Q: The target is the bacterial addiction module toxin RelE: MKVIGKGVINEFKAKHADARSQVDSWLAEAEAAVWETPAGVKQRYGSASIINSNVVFNIKGNAYRLWVKINYKNGVVLIKKAGTHNEYMKWSIE

The starting antibody Fv, numbered sequentially along each chain, is: VH: EVKLVESGGGLVKPGGSLKLSCAASGFTLSKYTMSWIRQTPEKRLEWVATIKPLGDEKYYPDSVKGRFTISKDNARNTLYLQMSSLRSGDTALYYCTRLKDDPTDEAVWGQGTTVTVSS VL: DVLMTQTPLSLPVSLGDQASISCRSSQSSLDDDDDDDLEWYLQKPGQSPKLLIYKASNRASGVPDRFSGSGSGTDFTLKISRVEAEDLGVYYCFQILGSVLTFGSGTKLEIK

Here is the predicted structure of the unmutated complex.
């Protein structure tokens, strides 16, 4: 997949050094992946929350959340937000 | 104008059930995280339920888990709280809320609807 | 259980006084992350709560600069430099702790 909006996870990694390796691993997997459907994402990331184009991944168990939008036809992942689970409790779709 | 209006409160006996409604206007309810927060007669604010727009995830404190259900109707732009197995401790003014997420979105609270649980 | 304790519970003041309200959490050892996401609300008599301060120190839109928030970790403070009649009511701190939306016990600001 082509991943765009990496500035979001770069800022997140600067704040949360303990999540750096798992975010880097997620990015490497997403860039190498061919996700053609939500089922493909769910097969690798069984705990991910999926509604239409929106996907929320868990990072470092339940400590952190990563919100992306996926265009499955064009093979694009747009990073929207990254944060703690407490921050996630307030997130809304915009 | 962004507005939340609660309704459906009333007097109910212990063990009874009640369904609260919250009509949203000025924004699309389905895009936002929404919560129910209650104010007790002692003026304490207590969280009751939260619903996420993604995955239809729902969160509850242990005090109401299994008894209360948050839900929404996107076609009607309305949030609900289904309450069952009501106790005297559930007596409160129930607010529908949209909490602040980023600098451009303001927190929004309704006027509340009163639930009284009394024998 | 995570509790947020406010002191004092009642704060009688004269108009023009400074006021200071403390909020302290009995935080569980869940995480060591950024915890400055504390909010302050004011509930005036007969009204719903209104947001004053977010992220510990940022004033919400339309909030006068006589309100200031500070603190981090488990200890936070709201200060009012010159109390006016419109500031009277109950103040609540708020934070999400361990996935629980948690409010402080409340502080009533009232005229002596």
């Amino acid at each position: 997949m082509k991943v765009i909006g990496k500035g979001v996870i770069n800022e997140f990694k600067a704040k949360h050094a303990d999540a750096r390796s798992q975010v880097d691993s997620w990015l490497a997997e997403a860039e190498a992946a061919v996700w053609e459907t939500p089922a493909g994402v769910k097969q690798r990331y069984g705990s991910a929350s999926i509604i239409n184009s929106n996907v929320v991944f868990n990072i470092k168990g339940n400590a952190y959340r990563l919100w992306v939008k996926i265009n499955y036809k064009n093979g694009v992942v747009l990073i929207k937000k990254a944060g703690t689970h407490n921050e996630y409790m307030k997130w809304s779709i915009e | 104008e962004v507005k939340l209006v609660e309704s459906g409160g009333g007097l109910v006996k212990p063990g009874g059930s009640l369904k609260l409604s919250c009509a949203a206007s000025g924004f699309t309810l389905s895009k936002y995280t929404m919560s129910w927060i209650r104010q007790t007669p002692e003026k304490r604010l207590e969280w009751v339920a939260t619903i996420k727009p993604l995955g239809d995830e729902k969160y509850y404190p242990d005090s109401v888990k299994g008894r209360f259900t948050i839900s929404k109707d996107n076609a009607r732009n309305t949030l609900y709280l289904q309450m069952s197995s009501l106790r005297s401790g559930d007596t409160a003014l129930y607010y529908c809320t949209r909490l602040k997420d980023d600098p451009t979105d303001e927190a929004v609270w309704g006027q509340g609807t009163t639930v009284t649980v009394s024998s | 259980d995570v509790l947020m304790t406010q002191t004092p519970l009642s704060l009688p003041v004269s108009l023009g006084d400074q006021a200071s309200i403390s909020c302290r959490s009995s935080q569980s050892s869940l995480d060591d992350d950024d915890d400055d996401d504390l909010e302050w609300y004011l509930q005036k008599p007969g009204q719903s709560p209104k947001l004053l301060i977010y992220k510990a120190s940022n004033r919400a839109s339309g909030v006068p600069d006589r309100f200031s928030g500070s603190g981090s970790g488990t200890d936070f403070t709201l200060k009012i430099s010159r109390v006016e009649a419109e500031d009277l009511g109950v103040y609540y701190c708020f934070q999400i702790l361990g996935s629980v939306l948690t409010f402080g016990s409340g502080t009533k600001l009232e005229i002596k």

Every structure here is modeled, and every binding outcome is a prediction, not a measurement.

What does VH K31R in CDR-H1 do?

A: It is predicted to be neutral, so the baseline stays. Arginine keeps the backbone hydrogen bond to RelE I93 and adds packing against RelE E94, without evident benefit.

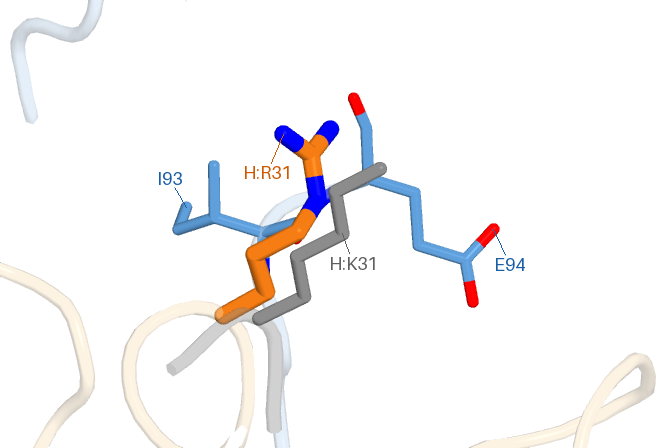
VH K31R beside RelE I93 and E94, with the old side chain gray, the new one orange and target residues blue. Here and below, any dashes link polar atoms that lie close in one sampled model; only those that persist from model to model count as bonds in the text.

Q: What about VH E57N in CDR-H2 with VH K100E in CDR-H3?

A: The pair underperforms in silico, and its pose is uncertain. VH E57 had hydrogen-bonded and packed with RelE Y88, while VH K100 only grazed RelE K90. Either mutation could be responsible.

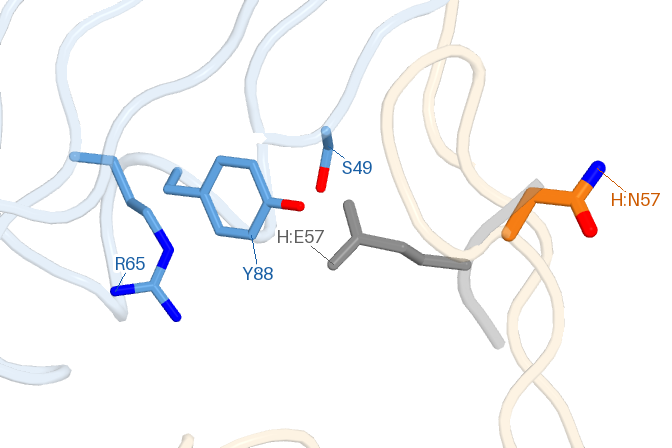
VH E57N with RelE S49, R65 and Y88.

Q: And VH T104H in CDR-H3?

A: Predicted binding is essentially unchanged. Neither threonine nor histidine makes lasting contact with RelE, and the baseline stands.

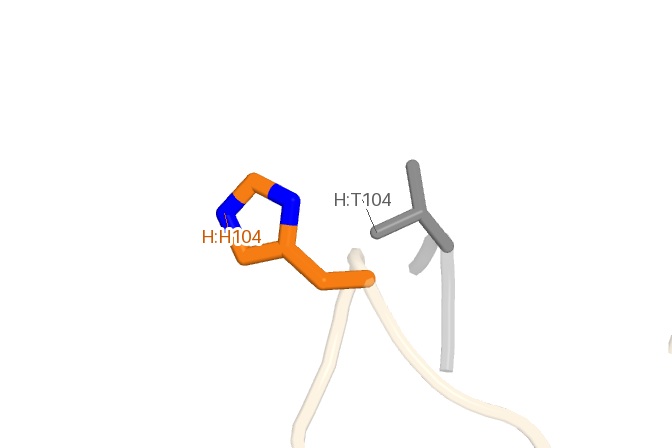
VH T104H, with the old binder overlaid on the new pose and no target residue nearby.

Q: How does VH K52M in CDR-H2 fare with VL D31Y in CDR-L1?

A: This variant outperforms in silico and becomes the baseline. Lysine hydrogen-bonded to the backbone of RelE Y88 and W91; methionine instead packs against the target's helical Y88 and M89. VH T33 also shifts onto RelE M89. Tyrosine reaches RelE A63 and T84, where aspartate had no steady partner. Added nonpolar contact may explain the gain, but this variant cannot divide the credit.

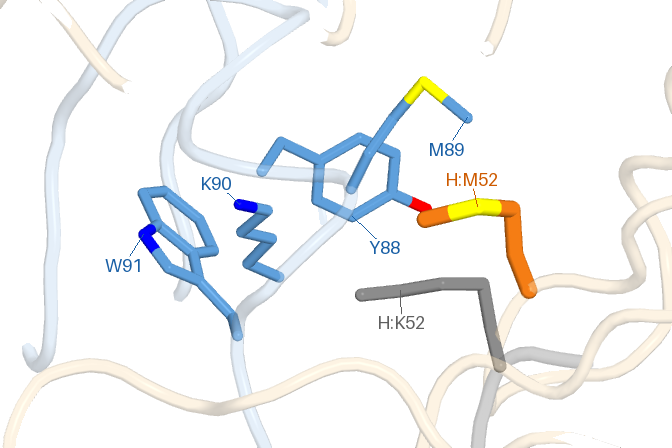
VH K52M with RelE Y88, M89, K90 and W91.

Q: What happens with VH K31S, M52K and D102N, plus VL S99D in CDR-L3?

A: They are predicted to be strongly deleterious, leaving no reliable pose. At stake are VH K31's salt bridge to RelE E94, VH M52's packing, and VL S99's hydrogen bonds to RelE H85 and N86. VH D102 had no stable contact. No single cause can be assigned.

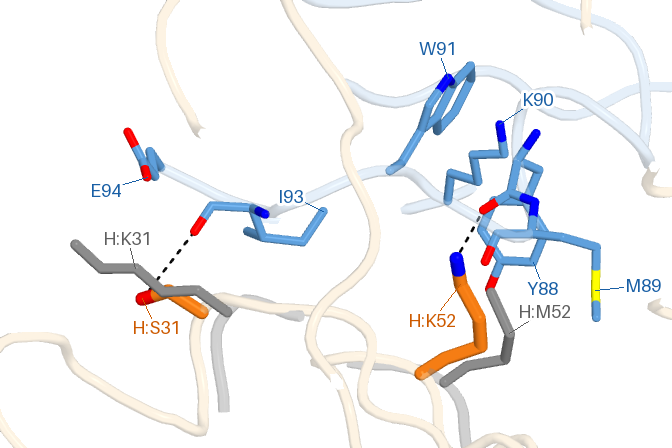
VH K31S and M52K with RelE Y88 through W91, I93 and E94.

Q: What does VH K31R do on the current baseline?

A: Here it is predicted to strengthen binding, and it is carried forward. Arginine retains lysine's backbone bond to RelE I93 and salt bridge to E94, adding a hydrogen bond to the target's S92 and packing on I93. VH E57 loses contact with RelE Y88. Since this mutation was neutral earlier, its value seems to depend on the surrounding interface.

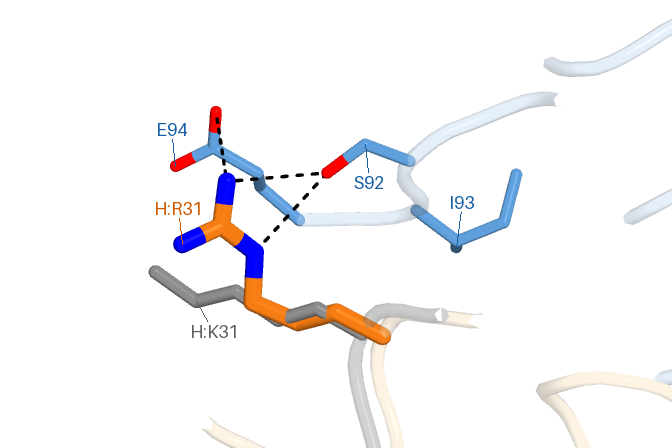
VH K31R with RelE S92, I93 and E94.

Q: What about VH T33M in CDR-H1 with VL L97S in CDR-L3?

A: The variant underperforms badly in silico and cannot be placed with confidence. VH T33 packed against RelE M89 and hydrogen-bonded to its backbone, whereas VL L97 only brushed RelE N86. Methionine is larger and lacks threonine's hydroxyl, a plausible but unisolated cause.

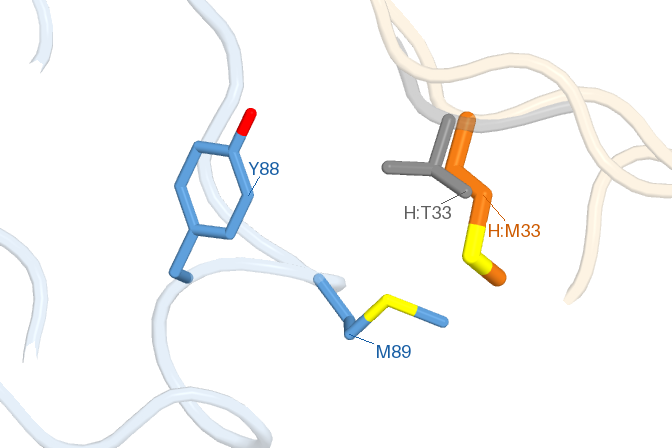
VH T33M with RelE Y88 and M89.

Q: And VL G98F in CDR-L3?

A: The prediction is neutral, so it is not kept. Glycine's backbone hydrogen bond to RelE N86 gives way to a glancing contact, while VH L99 gains packing on RelE M89, perhaps compensating.

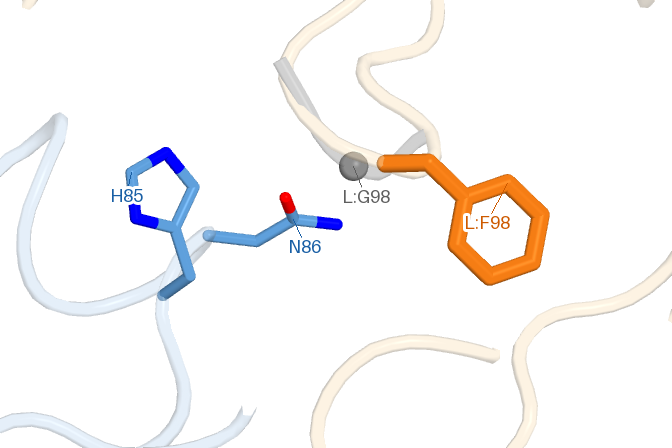
VL G98F with RelE H85 and N86.

Q: How about VH M52K, K100A and D102N with VL L97N?

A: Predicted binding weakens sharply, with no dependable pose. Of the replaced residues, only VH M52 made substantial contact, against RelE Y88 and M89. That makes it the leading suspect, though the others may contribute.

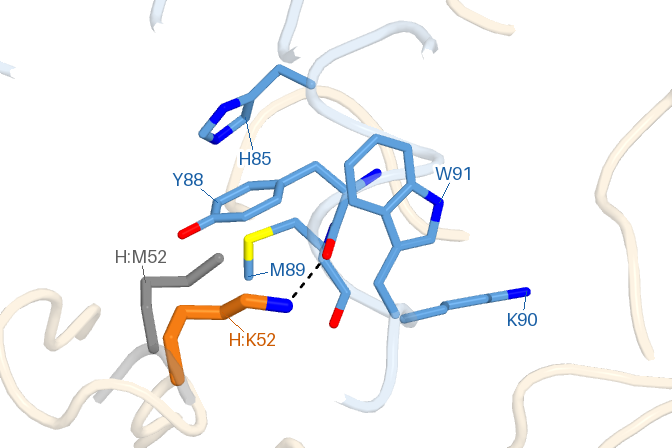
VH M52K with RelE H85 and Y88 through W91.

Q: What do VL D37E and E39L in CDR-L1 do?

A: They are predicted to be deleterious. Both original residues formed salt bridges with RelE K90. The longer VL E37 keeps its bridge, but uncharged VL L39 loses contact, and VL D33's bridge to RelE K15 also disappears. Poorer charge pairing may account for the decline.

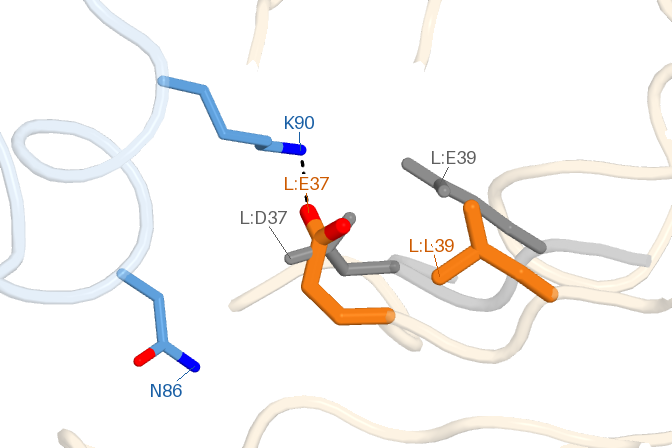
VL D37E and E39L with RelE N86 and K90.

Q: What about VH M52W, E57D and L99G with VL Y31V?

A: This combination underperforms by a wide margin in silico, and its pose is unresolved. It alters VH M52's packing, shortens the VH E57 side chain that now pairs with RelE R65, and removes the VL Y31 ring lying against RelE Y64 and T84. VH L99 had only skimmed RelE M89. Their effects cannot be separated.

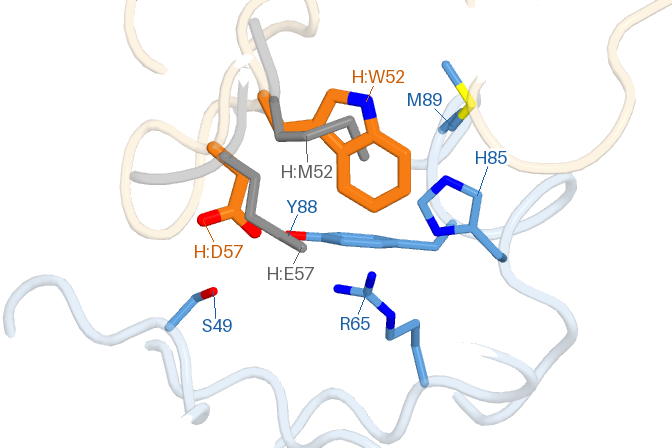
VH M52W and E57D overlaid on the earlier pose, with RelE S49, R65, H85, Y88 and M89.

Q: And VL D34P in CDR-L1?

A: It is predicted to weaken binding. Aspartate hydrogen-bonded to RelE T84 and packed against T84 and N86; proline holds no steady contact. Nearby, VL Y31 loses RelE T84 and VL D33 loses its salt bridge, suggesting that proline disturbs the loop.

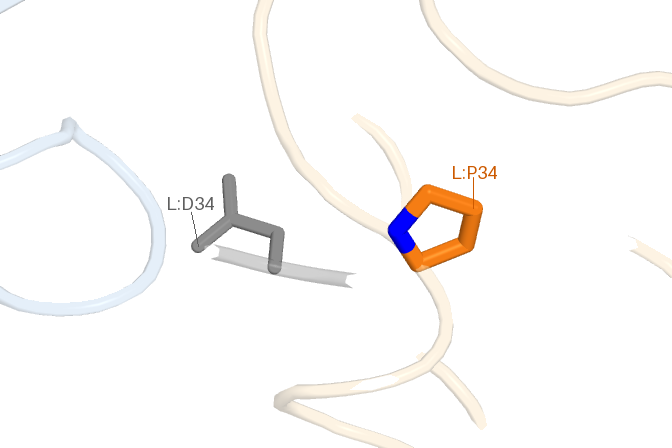
VL D34P, with the old binder overlaid on the new pose and no target residue nearby.

Q: What does VH L54F in CDR-H2 do?

A: It greatly outperforms the baseline in silico and replaces it. Leucine packed against RelE S49, I51 and N54. Phenylalanine keeps these and reaches the target's I50, V56 and I93. Its broad ring probably covers this largely hydrophobic strand surface more fully.

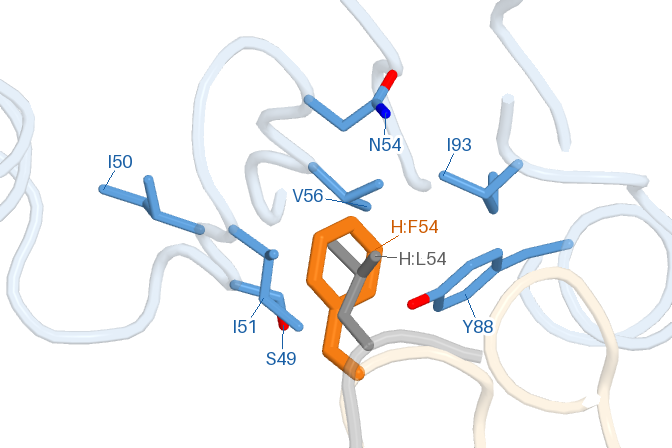
VH L54F with RelE S49, I50, I51, N54, V56, Y88 and I93.

Q: How does VL D33G in CDR-L1 fare?

A: It makes little predicted difference and is not retained. Glycine gives up a salt bridge to RelE K15 and a hydrogen bond to H16, but also removes a negative charge near RelE E87. These effects may roughly cancel.

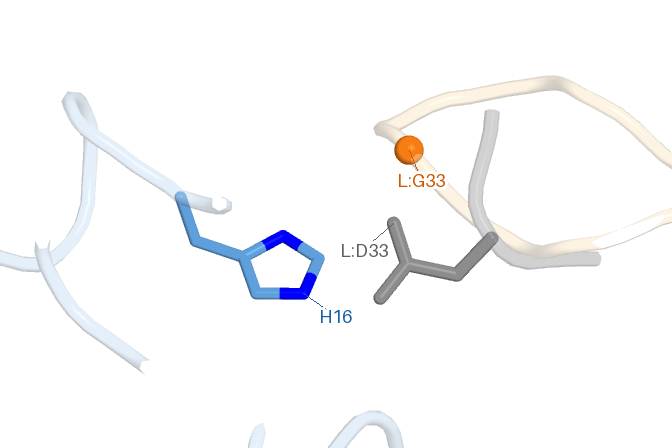
VL D33G with RelE H16.

Q: What about VH M52K alone?

A: It is predicted to be highly deleterious. Lysine regains its hydrogen bonds to the backbone of RelE Y88 and W91, but packing on RelE M89 is lost, both here and at VH T33. Those bonds may not repay the cost of burying a charge. This reversal suggests that methionine contributed to the earlier gain.

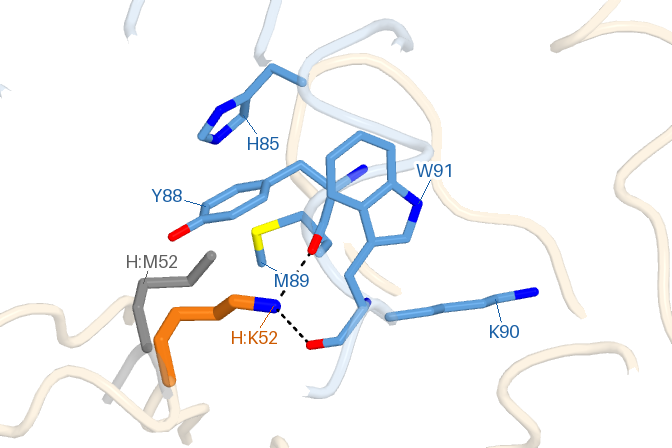
VH M52K with RelE H85 and Y88 through W91.

Q: What happens with VH K100G, D105S and E106M in CDR-H3, plus VL D32G in CDR-L1?

A: The set is predicted to be beneficial and becomes the baseline. Old and new residues at most graze RelE K90, so the effect looks indirect. VH D102 gains a salt bridge to RelE K81, plus a backbone bond and packing with K90. Meanwhile, VH D101 and VL E39 lose their bonds to that lysine. CDR-H3 may settle differently, but no individual mutation can be credited.

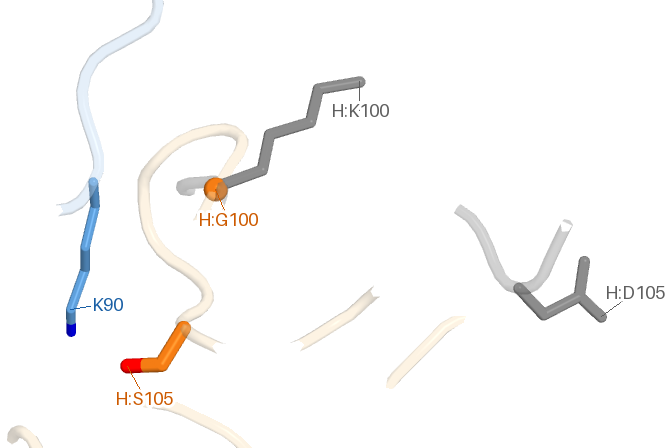
VH K100G and D105S with RelE K90.

Q: And VH F54L?

A: The reversal underperforms in silico. Leucine still touches RelE S49, I50 and I51 but loses N54, V56 and I93, supporting the inference that the larger ring fits better.

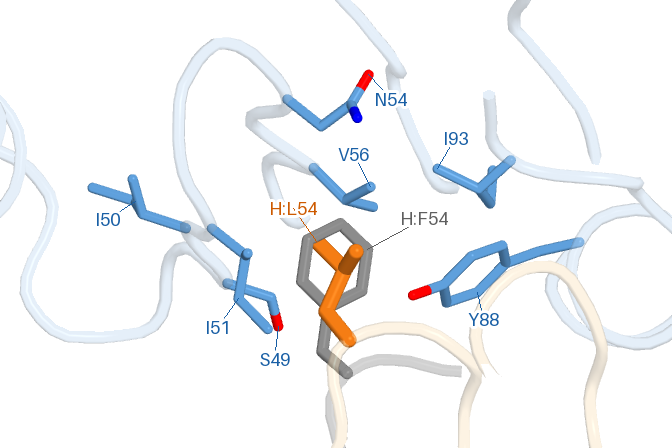
VH F54L with RelE S49, I50, I51, N54, V56, Y88 and I93.

Q: What about VH G100W with VL L101G in CDR-L3?

A: The pair is predicted to weaken binding. Tryptophan, like glycine, only brushes RelE K90, and VL L101's slight contact with RelE M89 vanishes. VH D102's packing and VH P103's backbone bond with RelE K90 are also lost. Bulk may distort CDR-H3, though the VL mutation could matter too.

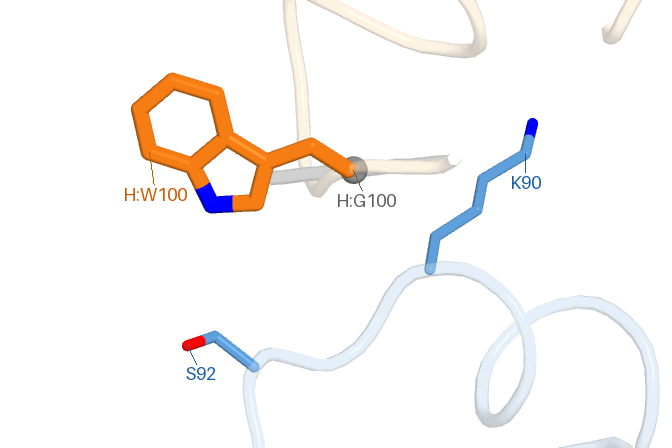
VH G100W with RelE K90 and S92.

Q: Which design is best overall?

A: It carries VH K31R, K52M, L54F, K100G, D105S and E106M with VL D31Y and D32G. It far outperforms the start in silico, with a confidently modeled interface: VH: EVKLVESGGGLVKPGGSLKLSCAASGFTLSRYTMSWIRQTPEKRLEWVATIMPFGDEKYYPDSVKGRFTISKDNARNTLYLQMSSLRSGDTALYYCTRLGDDPTSMAVWGQGTTVTVSS VL: DVLMTQTPLSLPVSLGDQASISCRSSQSSLYGDDDDDLEWYLQKPGQSPKLLIYKASNRASGVPDRFSGSGSGTDFTLKISRVEAEDLGVYYCFQILGSVLTFGSGTKLEIK

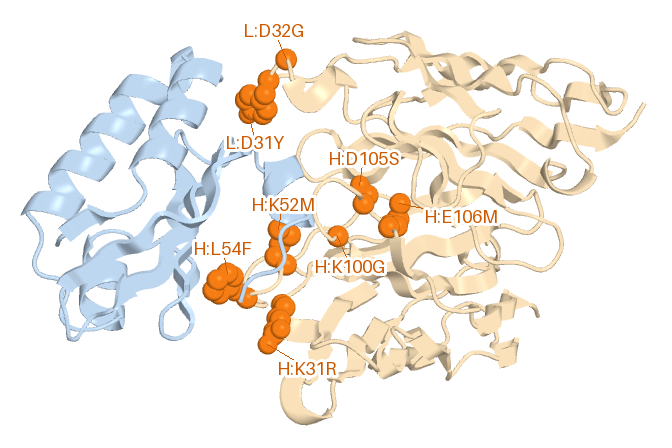
The final complex, with RelE pale blue, the binder pale orange and side chains differing from the start as orange spheres.

Q: What does RelE want from a binder?

A: The predictions most clearly favor nonpolar packing from CDR-H2: an aromatic VH F54 over the target's I51, V56 and I93, and a flexible, uncharged VH M52 against its Y88 and M89. In that setting, they favor VH R31 along RelE S92 to E94. The best model also places the small, polar VH T33 at RelE M89 and the VL Y31 ring on RelE A63 and T84.

Around this core, the models favor acidic and hydrogen-bonding partners: VH D102 for RelE K81, VH E57 for RelE R65, VL D37 for RelE K90, and VL D34 for RelE T84 and N86. Not every salt bridge is essential, as VL D33G suggests.

They argue against lysine at VH 52, shrinking VH F54 to leucine, and proline at VL 34. Bulk at VH 33 or 100 and leucine at VL 39 are also suspect, although each appears only alongside another mutation.